# Side-chain changes in an antibody Fv directed at a SmpA / OmlA family protein

Target, a SmpA / OmlA family protein: MIRKLAIFAMLPAVAGCASTIPPPAPALPTAAQSALNDVAGLDLVMGKTARQLVRLFGNPRADVSEPPARKLQFSSGACILDAYLYPSPNGGENRVTHIDTRRSDGAVVDRVSCVNALRTR

Starting Fv: VH: EVQLVQSGAEVKKPGESLKISCKGSGYTFTNLFVGWVRQMPGKGLEWMGDILLHWLQPTYSEKFKVQVTISADKSISTAYLQWSSLKASDTAMYYCARDGDGEDDGAGDVFDYWGQGTLVTVSS VL: DIVMTQTPLSLSVTPGQPASISCRSSQSLLQSDGDIELHWYLQKPGQSPQLLIYKASNRASGVPDRFSGSGSGTDFTLKISRVEAEDVGVYYCSQNYGIPDTFGQGTKVEIK

The site centres on the target's helical residues R51, Q52, R55 and L56, with strand residues D63, R70 and R95 and the loop around E93 also taking part. Binder residues carry the prefix VH or VL, and unprefixed residues are the target's. Numbering is sequential along each chain, not by an antibody scheme.

All structures and outcomes are computed predictions, untested by experiment. Each step is compared with the parent sequence, the best design up to that point.

## 1. VH D101N

VH D101, in CDR-H3, forms a salt bridge with R95. Predicted binding by the VH D101N variant resembles that of the parent sequence, which is retained. The neutral asparagine only grazes E93 and R95, suggesting that this bridge is dispensable.

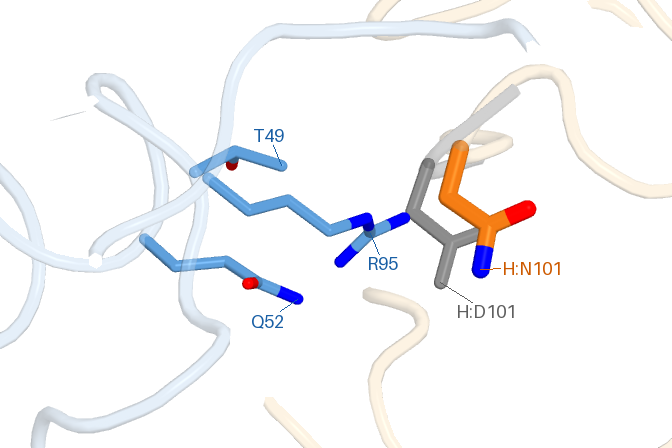
VH D101N near T49, Q52 and R95, with the old side chain gray, the new one orange and target residues blue. In every panel, a dashed line is a polar contact in that particular model; some don't hold up in repeat predictions, and the text doesn't count them.

## 2. VH W55P

VH W55, in CDR-H2, rests against L44 and L56. Given proline here, the expected binding is greatly improved, and the change is kept. Proline preserves both contacts and reaches R119, while VH L52 meets L56, and VH H54 and VH Q57 gain hydrogen bonds to K48 and R55. The small, rigid ring probably lets the whole loop settle closer.

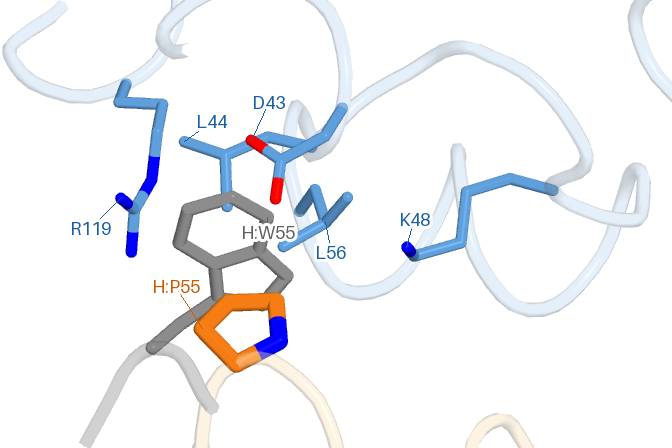
VH W55P with L44, K48, L56 and R119.

## 3. VH G108E, VL Q31N and VL D33Q

VH G108, in CDR-H3, scarcely reaches E93. In CDR-L1, VL Q31 hydrogen-bonds to R70 and VL D33 pairs with its charge. The predicted effect of the three changes is favorable, and all are carried forward.

The glutamate lies against G92 and E93, bonds to the E93 backbone and forms a salt bridge with R95. Both new VL residues touch R70, and VL Q33 also meets N94. The glutamate's reach may explain the gain, but no change is isolated here.

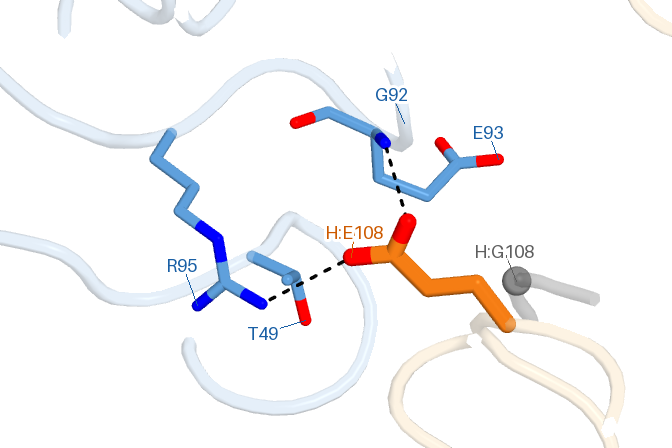
VH G108E with G92, E93 and R95.

## 4. VL S32Y

VL S32, in CDR-L1, fits against D63, V64 and S65, hydrogen-bonding to D63 and the V64 backbone. With tyrosine, the modelled Fv appears to bind less tightly, so serine stays. Tyrosine touches only D63 and makes neither bond, probably because its hydroxyl sits too far from the loop backbone.

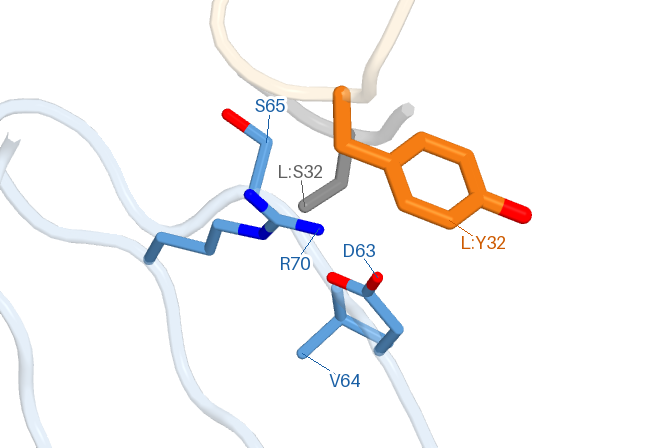
VL S32Y with D63, V64, S65 and R70.

## 5. VH E108H

VH E108 contacts G92 and E93 and pairs with R95. If histidine replaces it, the Fv is predicted to bind about equally well, and the parent sequence stands. Histidine keeps the loop contacts and hydrogen-bonds to E93, while VH D101 and VH E103 take up salt bridges with R95, plausibly compensating for the lost acid.

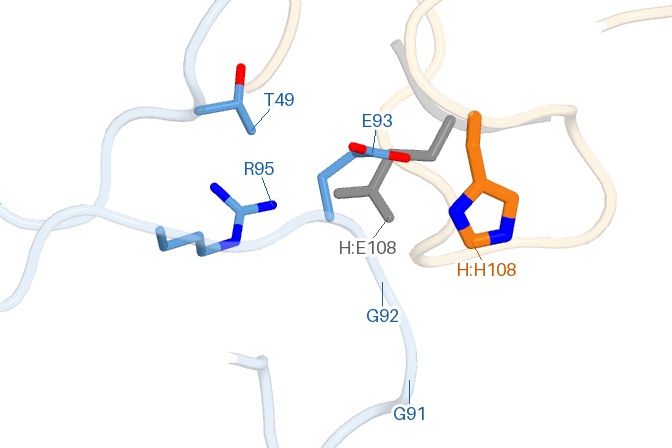
VH E108H with G92, E93 and R95.

## 6. VH H54V

VH H54, in CDR-H2, hydrogen-bonds to D43, touches L44 and bonds through its backbone to K48. Computed binding by the valine variant is similar to that of the parent sequence, which keeps histidine. Only the backbone bond survives, so the imidazole contacts seem to add little.

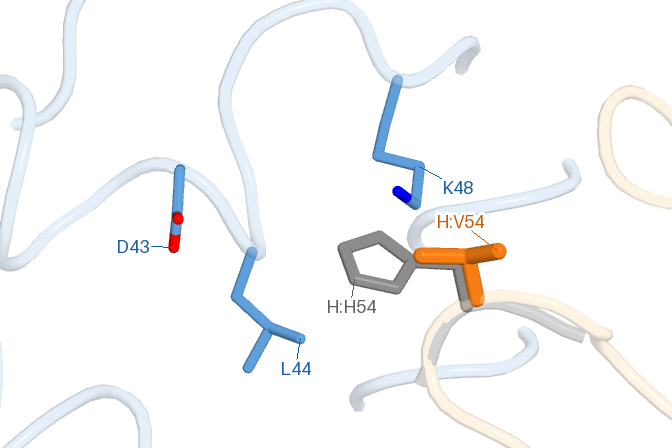
VH H54V with D43, L44 and K48.

## 7. VH L52Y, VL S32Y and VL K55M

VH L52, in CDR-H2, nestles among K48, Q52, R55 and L56. VL S32 bonds to D63 and V64, and VL K55, in CDR-L2, pairs with E93. Given all three changes, the expected binding is sharply diminished, and none is kept.

VH Y52 retains only K48, VL Y32 touches the strand without hydrogen bonds, and methionine cannot form the salt bridge. VL S32Y is already unfavorable alone; any further cost cannot be divided between the other two.

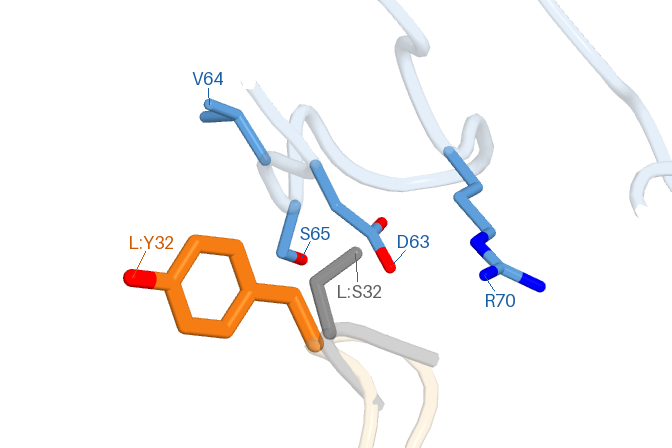
VL S32Y, one of this step's changes, with D63, V64 and S65.

## 8. VH F33I

VH F33, in CDR-H1, lies against R51, Q52 and R55. The computed effect of isoleucine is favorable, and it enters the parent sequence. It touches the same residues, while VH T59 gains contact with R55 and VH D109 with T49. The smaller side chain may fit the helix better, though the contacts do not clearly explain the gain.

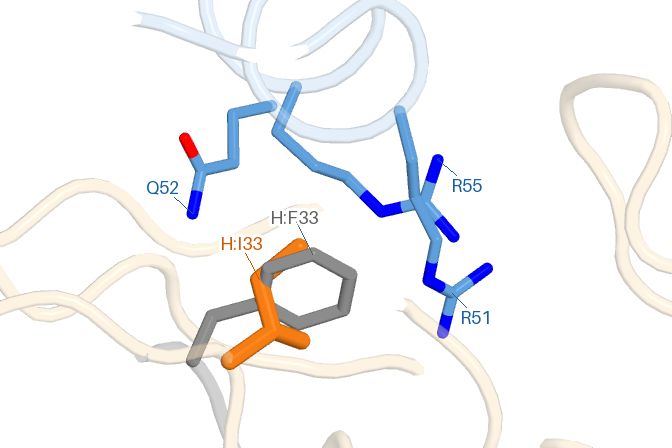
VH F33I with R51, Q52 and R55.

## 9. VL N31Q

VL N31 touches R70, and this change restores the starting glutamine. With it, the modelled Fv appears to bind about as tightly, and asparagine is retained. Glutamine also rests on R70, so either amide seems adequate.

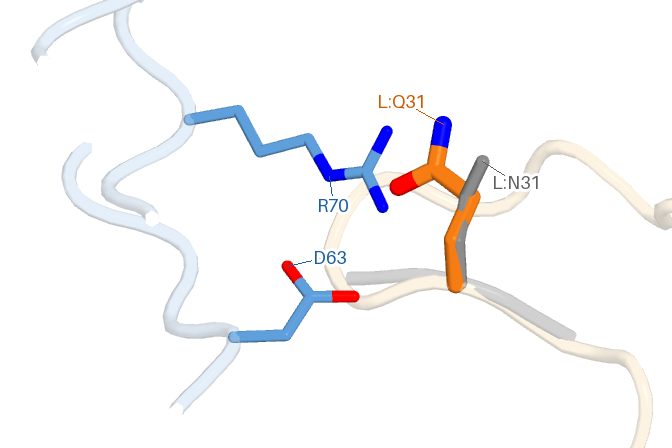
VL N31Q with D63 and R70.

## 10. VH H54E, VH D99Y and VL S32Y

VH H54 contacts D43, L44 and K48, VH D99 in CDR-H3 forms a salt bridge with R51, and VL S32 bonds to D63 and V64. If all three change, the Fv is predicted to bind far worse, so the variant is dropped.

VH Y99 touches R51 and hydrogen-bonds to R55, but R51 loses its bridges to both VH D99 and VL D101, gaining one to VL E37. VH E54 keeps only its backbone bond, and VL Y32 again lacks serine's bonds. Disturbed charge pairing at R51 plausibly adds to the cost of VL S32Y.

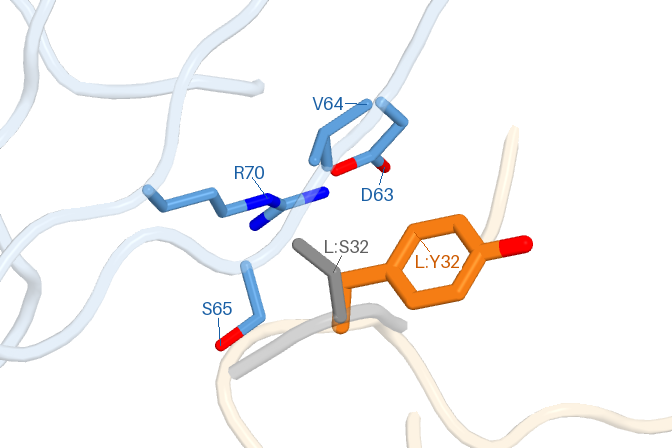
VL S32Y in this variant, with D63, V64, S65 and R70.

## 11. VH P55Q, VH T59W and VL I99E

VH P55 touches L44, L56 and R119, and VH T59, also in CDR-H2, meets R55. VL I99, in CDR-L3, lies against V54 and R55 and bonds through its backbone to N59. Predicted binding by the triple variant falls far behind that of the parent sequence, which stands.

The Fv docks differently, with VH Q55 at G58 and N59, VH W59 at A50, R51 and V54, and VL E99 at E93. Added bulk and lost nonpolar contacts may together disfavor the original arrangement.

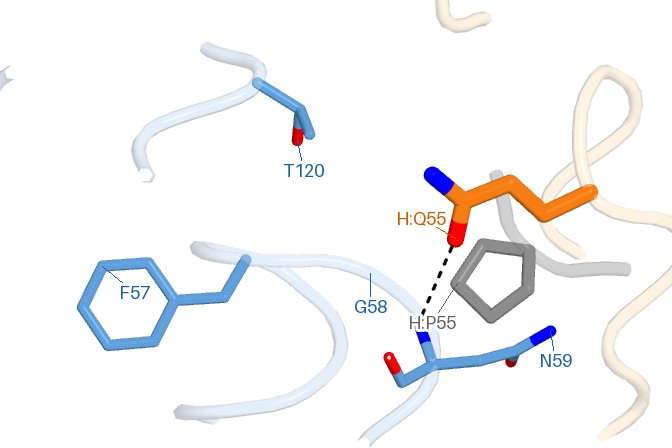
VH P55Q with F57, G58, N59 and T120, the old binder overlaid on the new pose.

## 12. VH D50K, VH E108R and VL I99Q

VH D50, in CDR-H2, pairs with R55, VH E108 pairs with R95, and VL I99 contacts V54, R55 and N59. The predicted effect of these changes is strongly unfavorable, and they are discarded. The Fv cannot be placed reliably, so its contacts are unknown. Repulsion between the new positive charges and the target's arginines is one plausible cause.

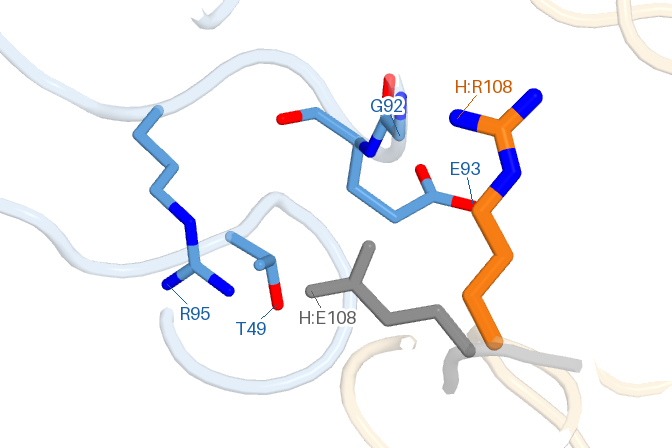
VH E108R with G92, E93 and R95, the variant overlaid on the parent's pose.

## 13. VH L52F, VH H54F and VH Q57H

Within CDR-H2, VH L52 touches Q52, R55 and L56, VH H54 bonds to D43 and K48, and VH Q57 bonds to R119 and the backbone of R55 and L56. With these changes, the modelled Fv appears to bind less tightly, and none is adopted.

VH F52 trades R55 for K48, VH F54 makes little contact, and VH H57 loses the bonds to L56 and R119. The rings may collectively fit this surface less well.

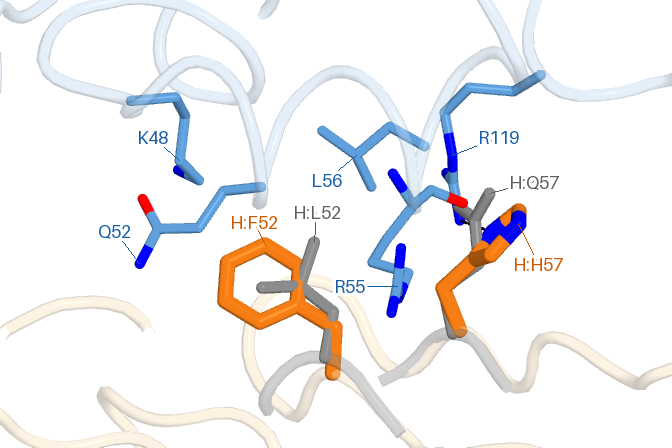
VH L52F and VH Q57H with K48, Q52, R55, L56 and R119.

## 14. VH D50Y

VH D50 lies against R55 in a salt bridge. If tyrosine takes its place, the Fv is expected to bind far worse, so aspartate stays. Tyrosine touches R55 and bonds to its backbone, but VH I33 loses R51 and Q52, and VH N31 loses its bond to Q52. Lost charge and added bulk probably both matter, even though VH D99 now pairs with R55.

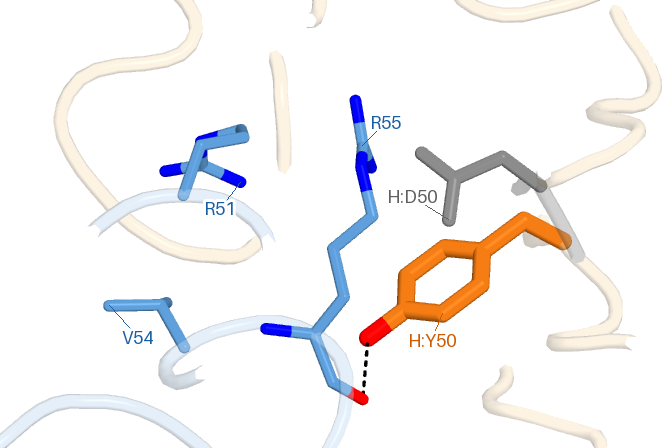
VH D50Y with R51, V54 and R55.

## What the target wants from a binder

The best design comes from step 8 and is predicted to bind far better than the starting Fv. It carries VH F33I, VH W55P, VH G108E, VL Q31N and VL D33Q.

Final Fv: VH: EVQLVQSGAEVKKPGESLKISCKGSGYTFTNLIVGWVRQMPGKGLEWMGDILLHPLQPTYSEKFKVQVTISADKSISTAYLQWSSLKASDTAMYYCARDGDGEDDGAEDVFDYWGQGTLVTVSS VL: DIVMTQTPLSLSVTPGQPASISCRSSQSLLNSQGDIELHWYLQKPGQSPQLLIYKASNRASGVPDRFSGSGSGTDFTLKISRVEAEDVGVYYCSQNYGIPDTFGQGTKVEIK

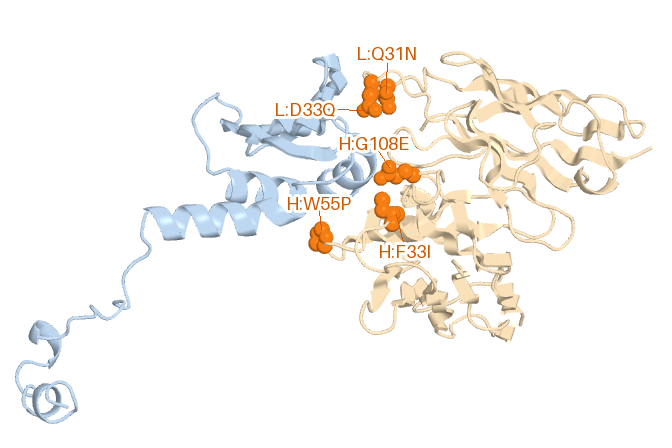
The final complex, with the target pale blue, the binder pale orange and side chains that differ from the start as orange spheres.

The predictions favor acids facing R51 and R55, supplied by VH D50, VH D99 and VL D101, although only VH D50 is tested alone. Around them, they favor compact nonpolar residues against the helical surface: VH I33 and VH P55 and, on evidence from combined changes, VH L52 and VL I99. Hydrogen bonding appears useful at the small VL S32 and possibly at VH Q57.

Elsewhere the predictions are more tolerant, accepting glutamate or histidine at VH 108, histidine or valine at VH 54, and either amide at VL 31. They disfavor large aromatic side chains at VH 33, VH 50, VH 55 and VL 32, as well as combinations that remove or reverse the negative charges facing the central arginines.